User: The target is Protein ApaG from Burkholderiales, with this sequence: MQSPAFDIHVQTAYLADQSAPEREIFAFSYTITIVNCGDAPAQLIARHWKIEDERGPQDEVRGLGVVGQQPLLRPGERFEYSSGCRLRSDTGSMEGSYRFVTEAGEAFDVPVPRFVMHAAQSGGHRVLH

The starting nanobody, numbered sequentially along its chain, is: QVQLQESGGGLVQPGGSLRLSCAASGRTFSRYGMGWFRQAPGKGREFVASISASGAMFDYTDSVKGRFTISRDNAKNTMYLQMNNLKPEDTATYYCARSKSRGTNFYPSSYTHWGQGTQVTVSS

In silico complex, binder last:
Amino acid sequence: MQSPAFDIHVQTAYLADQSAPEREIFAFSYTITIVNCGDAPAQLIARHWKIEDERGPQDEVRGLGVVGQQPLLRPGERFEYSSGCRLRSDTGSMEGSYRFVTEAGEAFDVPVPRFVMHAAQSGGHRVLH
Amino acid sequence: QVQLQESGGGLVQPGGSLRLSCAASGRTFSRYGMGWFRQAPGKGREFVASISASGAMFDYTDSVKGRFTISRDNAKNTMYLQMNNLKPEDTATYYCARSKSRGTNFYPSSYTHWGQGTQVTVSS
Repeated sequence: MQSPAFDIHVQTAYLADQSAPEREIFAFSYTITIVNCGDAPAQLIARHWKIEDERGPQDEVRGLGVVGQQPLLRPGERFEYSSGCRLRSDTGSMEGSYRFVTEAGEAFDVPVPRFVMHAAQSGGHRVLH
Repeated sequence: QVQLQESGGGLVQPGGSLRLSCAASGRTFSRYGMGWFRQAPGKGREFVASISASGAMFDYTDSVKGRFTISRDNAKNTMYLQMNNLKPEDTATYYCARSKSRGTNFYPSSYTHWGQGTQVTVSS
């Protein structure tokens, strides 16, 4: 469930050229768009991610910023970035949160609902109705 | 004390490839994120790539996305940087570094241990 003050949109892509399925390495990119739908500015400070694949939990990490930035988002502003992960299986998911701080110094977390990543059918996909 | 040792640098023509390795001593390699930084003469250390402790998360600076691949083998206590389609602006001393945390980090101040550096020169 997204925070009422922020919208989070996620797109994922399988990175076949950075994957090695025979070694159980499946690389993905995720592109996240963060939109301040509230009425006050807030600055992204940190991220928290939980990563799972078909074999269960794989990692949980925390870090400052996203892609080397801690953007200040005013009402109506958005920030978009891409980053990457490697799973042990061709399917998995991520969920997490972003820590924000208001101009008054109050911290809060914006959840990122679980999103799924598939190594969708590179090179051979068929669609049946 | 953790020791980090880079290897694999050298002279290469534009468009060529190199693979850097960073060997770590001790038993704690798999607990920490790792990163690659580079420094050209007259410049500060620039973030290149980072990888989380498990290898599951990774980040690159924009100028190397699609050309460089960071990886690690925790059984061998080694981190790698595969550098393809090298350009003259990639010329620098490359440093491996161990983070104080499990995640990916972008700032030199987030790293506690540094290697000696290995020189990469593209077209001389």

All structures and binding outcomes here come from computation rather than measurement.

The first variant is F58L+T104R. The binder's Phe58, in CDR2, lies against target Gly84, Cys85 and Arg86 and makes backbone hydrogen bonds to Ser83 and Gly84. Its Thr104, in CDR3, hydrogen-bonds to target Arg47. What happens to binding?

Reply: It is predicted to deteriorate sharply, with no reliable binding position. Leucine lacks the flat ring, and the new arginine may repel target Arg47. The starting design remains the baseline.

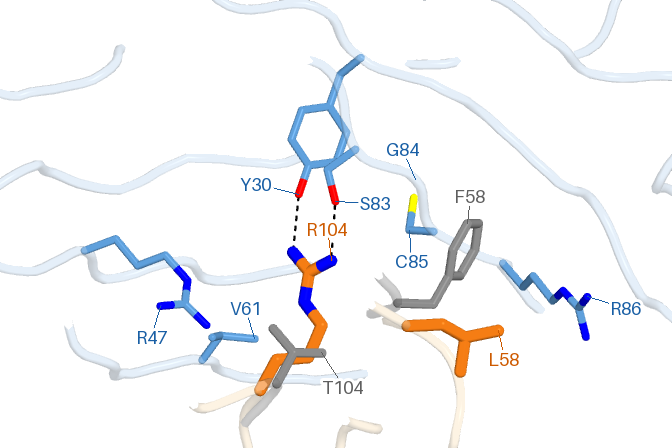
F58L+T104R near target Arg47 and Gly84 to Arg86, with old side chains gray, new ones orange and target residues blue. In every panel, a dashed line is a polar contact in that particular model; the text follows the consensus of the predictions, so the two can differ.

User: In CDR2, Gly55 grazes target Arg86 and the binder's Asp59 hydrogen-bonds to target Ser83. Is G55R+D59T tighter or looser than the baseline?

Reply: Much looser in the prediction, which gives no dependable complex. Threonine may not reach Ser83, or the added positive charge may sit badly beside Arg86.

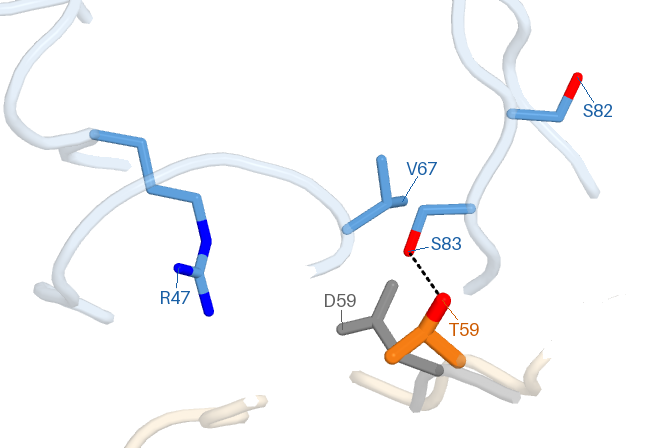
D59T near target Ser82 and Ser83.

User: G55D+G103L+F106L changes Gly55 again, plus two CDR3 residues. Gly103 brushes target Val61 and Arg62, while Phe106 rests on target Arg47, Val66, Val67 and Gly68. Does it sacrifice binding strength?

Reply: Yes, a large loss is predicted, and the binder's placement becomes uncertain. Replacing glycines may strain the loops, and leucine may cover less of the target than the ring does.

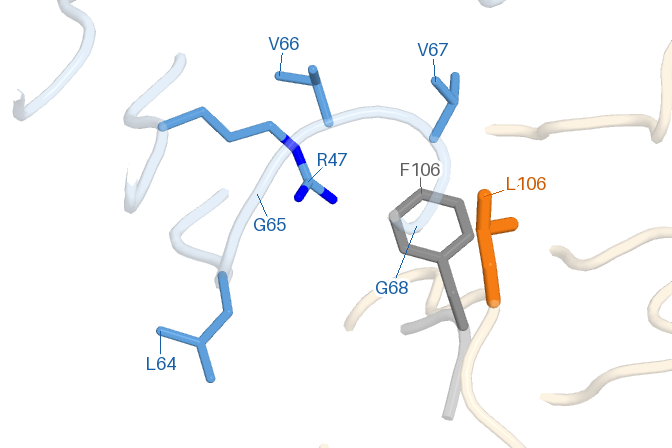
F106L beside target Arg47 and Val66 to Gly68.

User: Phe29, in CDR1, has no lasting target contact. Arg102, in CDR3, forms a salt bridge with the target's Asp59, and Thr104 holds target Arg47. Does F29S+R102E+T104A bind better?

Reply: No, it is expected to bind worse. Ser29 stays clear, Glu102 loses the salt bridge and only skims target Glu60, and Ala104 keeps just its backbone bond to Arg47. Placing a negative charge by acidic residues and removing the threonine hydroxyl are both plausible costs.

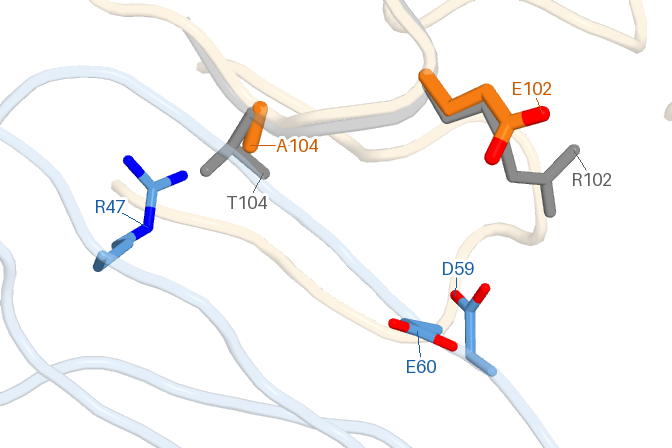
R102E+T104A near target Arg47, Asp59 and Glu60.

User: T104E+F106L replaces two binder residues that touch target Arg47, one through hydrogen bonds and one through its ring. How does binding respond?

Reply: It probably deteriorates badly, and no trustworthy arrangement emerges. Glutamate could in principle pair with Arg47, but it may be too long here, or the missing ring may outweigh any gain.

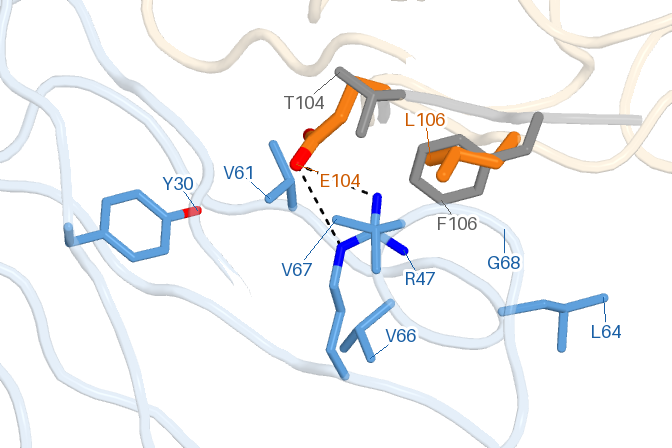
T104E+F106L around target Arg47, Val67 and Gly68.

User: Ala56, in CDR2, nestles against target Gln58 and Asp59 and pairs its backbone with Arg86. Thr104 bonds to target Arg47. Is A56S+T104I the tighter or the looser binder?

Reply: The looser by far, as modelled, with no settled position. Isoleucine retains threonine's branching but not its hydroxyl, and serine adds polarity where a nonpolar group may fit better.

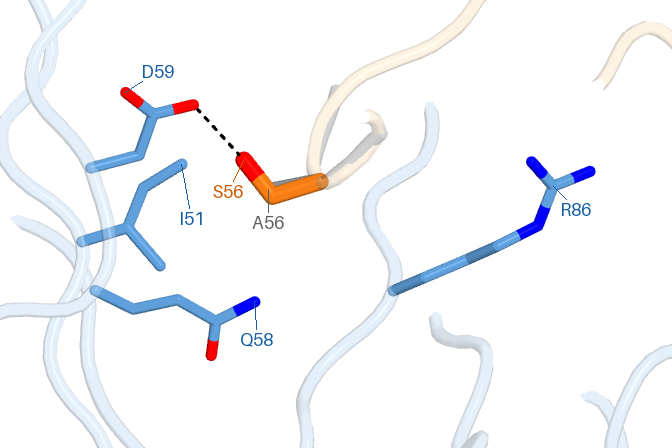
A56S among target Ile51, Gln58, Asp59 and Arg86.

User: D59F+F106M alters the binder's aspartate that bonds to target Ser83 and its ring on Val66 to Gly68. Does that cost strength?

Reply: Yes, predicted strength falls steeply and the complex is poorly defined. Phenylalanine cannot replace the aspartate's hydrogen bond, and flexible methionine may be a poor stand-in for a ring.

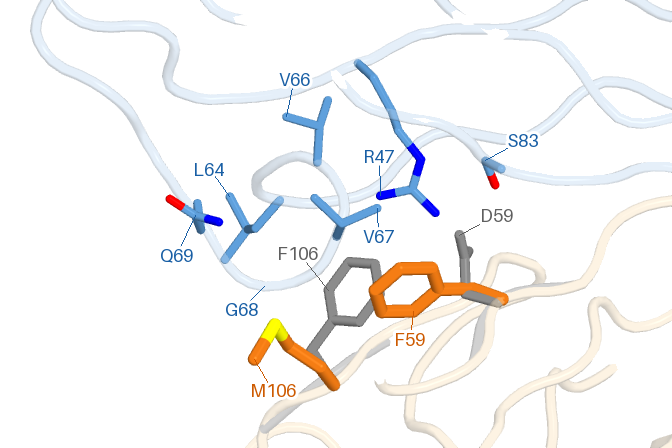
D59F+F106M, laid onto the baseline's pose, near target Val67, Gly68 and Ser83.

User: Ser54, in CDR2, touches and hydrogen-bonds to the target's Asp59, while the binder's own Asp59 bonds to target Ser83. Does S54M+D59L improve binding?

Reply: No, computed binding is far worse, without a credible docking position. Both substitutions replace hydrogen-bonding side chains with nonpolar ones, which likely leaves their target partners unsatisfied.

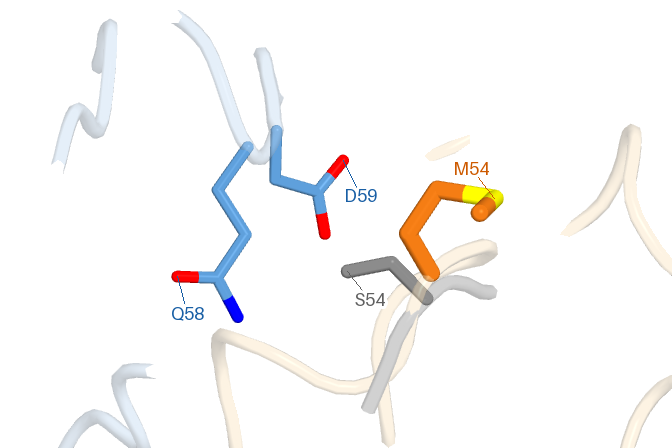
S54M beside target Gln58 and Asp59.

User: Ala56 sits against target Gln58 and Asp59 with a backbone bond to Arg86, and Ser110, in CDR3, makes no steady contact. What does A56M+S110E do to binding?

Reply: It probably improves. Met56 keeps the backbone bond and the Gln58 contact, and trades the target's Asp59 for its Ile51 and Leu87. Glu110 leans on target Leu64. Methionine plausibly fills a hydrophobic space that alanine cannot reach, though either substitution could contribute. Both enter the new baseline.

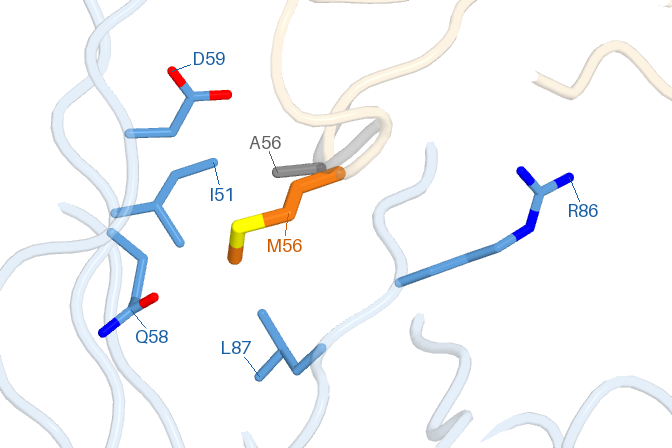
A56M among target Ile51, Gln58, Arg86 and Leu87.

User: In that baseline, Phe58 covers target Gly84 to Arg86 with a backbone bond to Ser83, and Gly103 grazes target Val61 and Arg62. Is F58Y+G103A tighter or looser?

Reply: Tighter, the prediction says. Tyr58 preserves those contacts and adds a hydrogen bond to the backbone of target Cys85. Ala103 extends its light contacts to target Arg47 and Gly63, although the binder's Met57 loses target Met94. The extra bond or a stiffer CDR3 could explain the gain. This becomes the baseline.

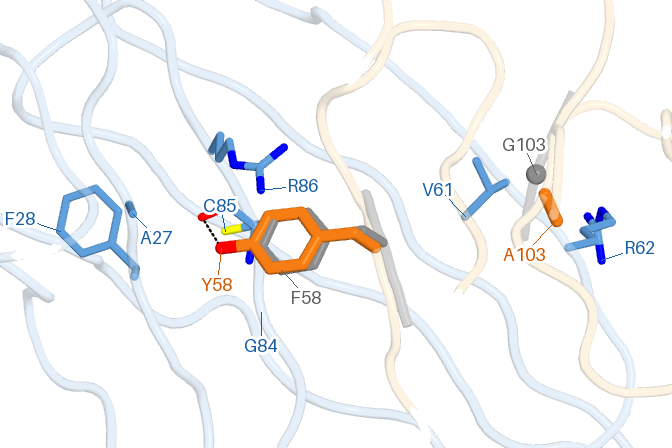
F58Y+G103A near target Val61, Arg62 and Gly84 to Arg86.

User: Y58F+N105E+Y107Q changes the tyrosine bonded to target Cys85 and two CDR3 residues. Asn105 brushes target Leu64, while Tyr107 lies on Leu64 and Gly68 and bonds to the Gly68 backbone. Is strength sacrificed?

Reply: No, predicted strength improves, making this the baseline. Phe58 loses the Cys85 bond and pairs its backbone with target Gly84 in place of Ser83. Glu105 lightly touches target Arg62 to Leu64, and Gln107 only skims Gly68. The binder's Met57 gains target Cys85 and Met94 but leaves Trp49, and Met56 leaves Leu87. Attraction between Glu105 and Arg62 may help, but the contacts do not clearly explain the gain.

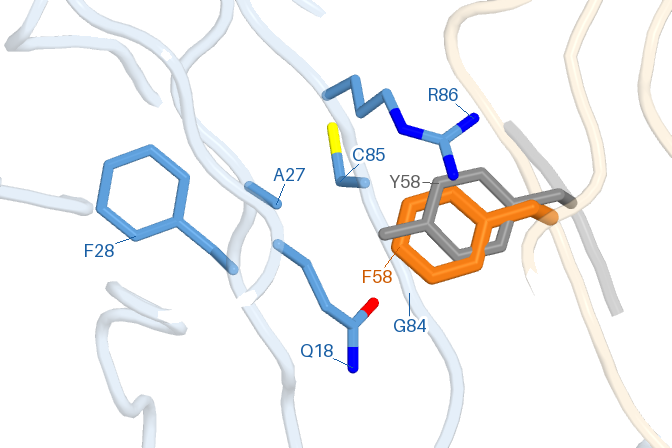
Y58F beside target Gly84, Cys85 and Arg86.

User: Phe58 still covers target Gly84 to Arg86, and Arg102 pairs with the target's Asp59. Does F58T+R102Y make a better binder?

Reply: No, a far worse one is predicted, with no reliable placement. The ring at 58 and the charge at 102 disappear together, so either loss could be responsible.

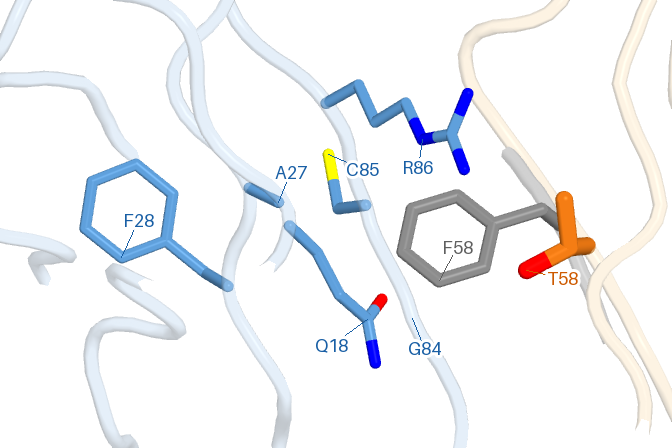
F58T near target Gly84 to Arg86.

User: Met56 contacts target Ile51 and Gln58, and its backbone pairs with Arg86. Phe58 lies along target Gly84 to Arg86, and Glu110 now just grazes Leu64. What happens with M56R+F58Y+E110V?

Reply: Binding probably deteriorates greatly. Arg56 loses the backbone bond and lies against target Asp59 and Arg86 to Arg88, close to the like charge of Arg88. Tyr58 only brushes Arg86, and Val110 has no steady contact. Since tyrosine is accommodated in an earlier baseline, the arginine is the likelier cause, perhaps by displacing CDR2.

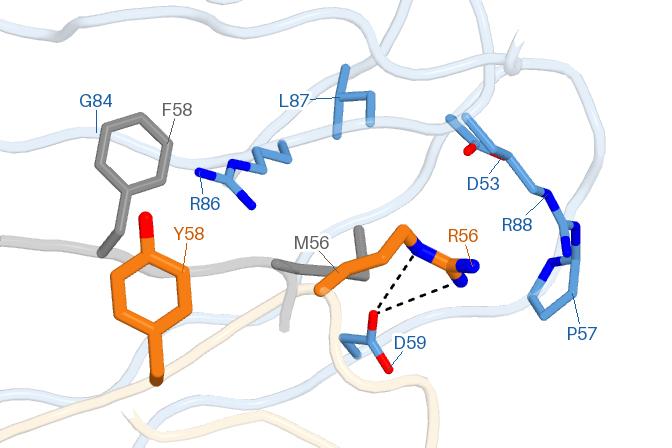
M56R+F58Y near target Asp59 and Arg86 to Arg88.

User: Ala103 lightly touches target Arg47 and Val61 to Gly63, and Glu105 does the same at Arg62 to Leu64. Is A103G+E105G tighter or looser than the baseline?

Reply: Much looser, as computed. Gly103 brushes only target Val61 and Arg62, Gly105 loses contact, and the binder's Met57 regains target Trp49. Such small changes hardly explain the drop, so the glycines may make CDR3 too flexible, or the glutamate's charge may matter.

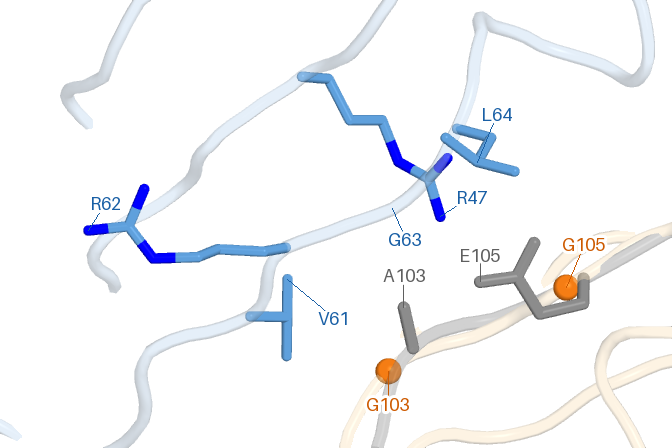
A103G+E105G near target Arg47 and Val61 to Leu64.

User: The binder's Ile51, in CDR2, grazes target Arg86, and Phe58 rests on Gly84 to Arg86. Does I51R+F58M give up strength?

Reply: Yes, a great deal in the prediction. Arg51 makes no lasting target contact. Met58 keeps the backbone bond to target Gly84 but packs only against Cys85 and Arg86. New contacts from Ser54 to target Asp59 and from Met56 to Leu87 do not compensate. The lost ring may matter, or arginine may disturb the loop's support.

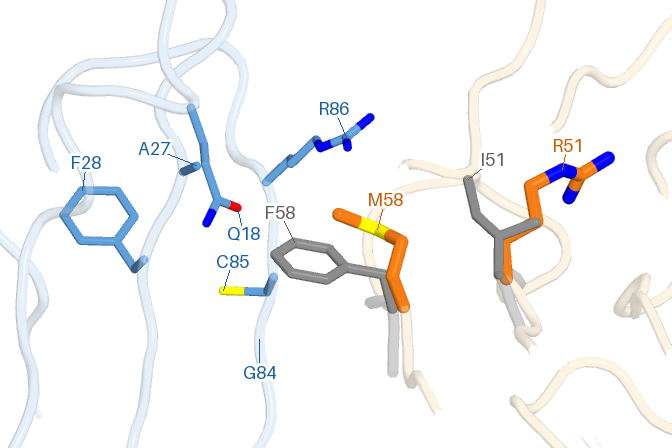
I51R+F58M near target Gly84 to Arg86.

User: The binder's Asp59 bonds to target Ser83, and Glu105 skims target Arg62 to Leu64. Does D59I+E105D bind better?

Reply: No, it is expected to bind far worse. Ile59 packs against target Val67 and Ser83 without the hydrogen bond, though the Phe58 backbone gains one to Ser83. The shorter Asp105 brushes only Leu64. Every variant replacing the binder's Asp59 fares poorly, suggesting that its carboxylate matters, although none changes it alone.

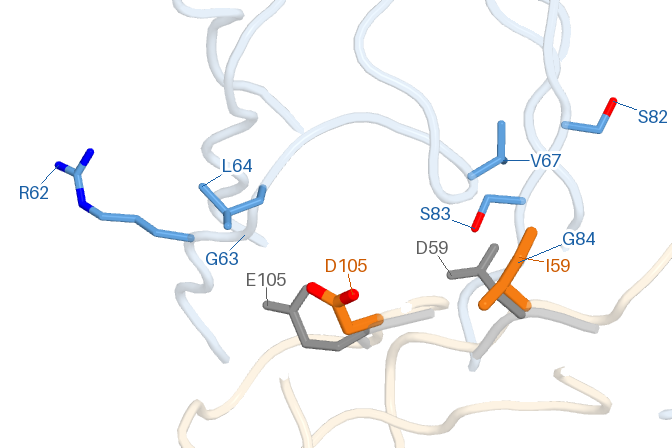
D59I+E105D near target Arg62 to Leu64, Val67 and Ser83.

User: Which design comes out best overall, and what does this target want from a binder?

Reply: The best is the baseline reached with Y58F+N105E+Y107Q. It carries A56M+G103A+N105E+Y107Q+S110E relative to the start and is predicted to bind far better, with a confidently modelled interface.

Its sequence is: QVQLQESGGGLVQPGGSLRLSCAASGRTFSRYGMGWFRQAPGKGREFVASISASGMMFDYTDSVKGRFTISRDNAKNTMYLQMNNLKPEDTATYYCARSKSRATEFQPSEYTHWGQGTQVTVSS

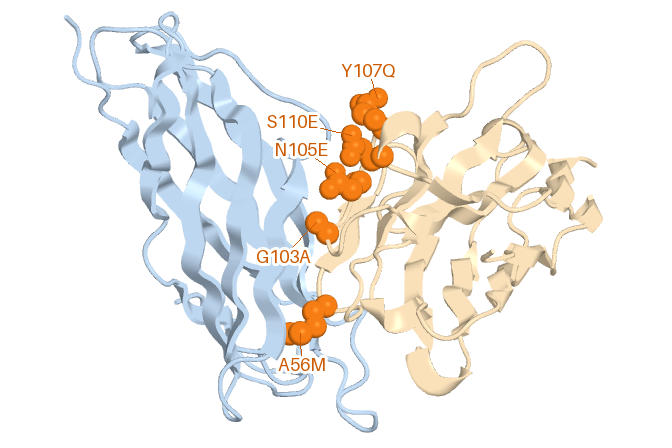
The whole final complex, with the target pale blue, the binder pale orange and side chains that differ from the start as orange spheres.

The predictions favor a CDR2 that pairs its backbone with target Gly84 and Arg86 and offers nonpolar side chains. Met56 reaches target Ile51, and Met57, never varied, contacts Tyr30, Ile51, Cys85 and Met94. Position 58 does best with an aromatic ring. Polar anchors surround this core: Ser54 bonds to target Asp59, the binder's Asp59 to Ser83, and framework Tyr60 and the Ile70 backbone to Arg86.

In CDR3, they favor positive Arg102 opposite target Asp59, the small hydroxyl-bearing Thr104 at Arg47, and aromatic Phe106 on Val67 and Gly68. Ala103 and Glu105 appear useful despite their light contacts.

They disfavor arginine near the target's arginines, nonpolar replacements for the polar anchors, loss of the rings at 58 and 106, and glycines together at 103 and 105. Because every variant combines substitutions, each single-position preference remains an inference.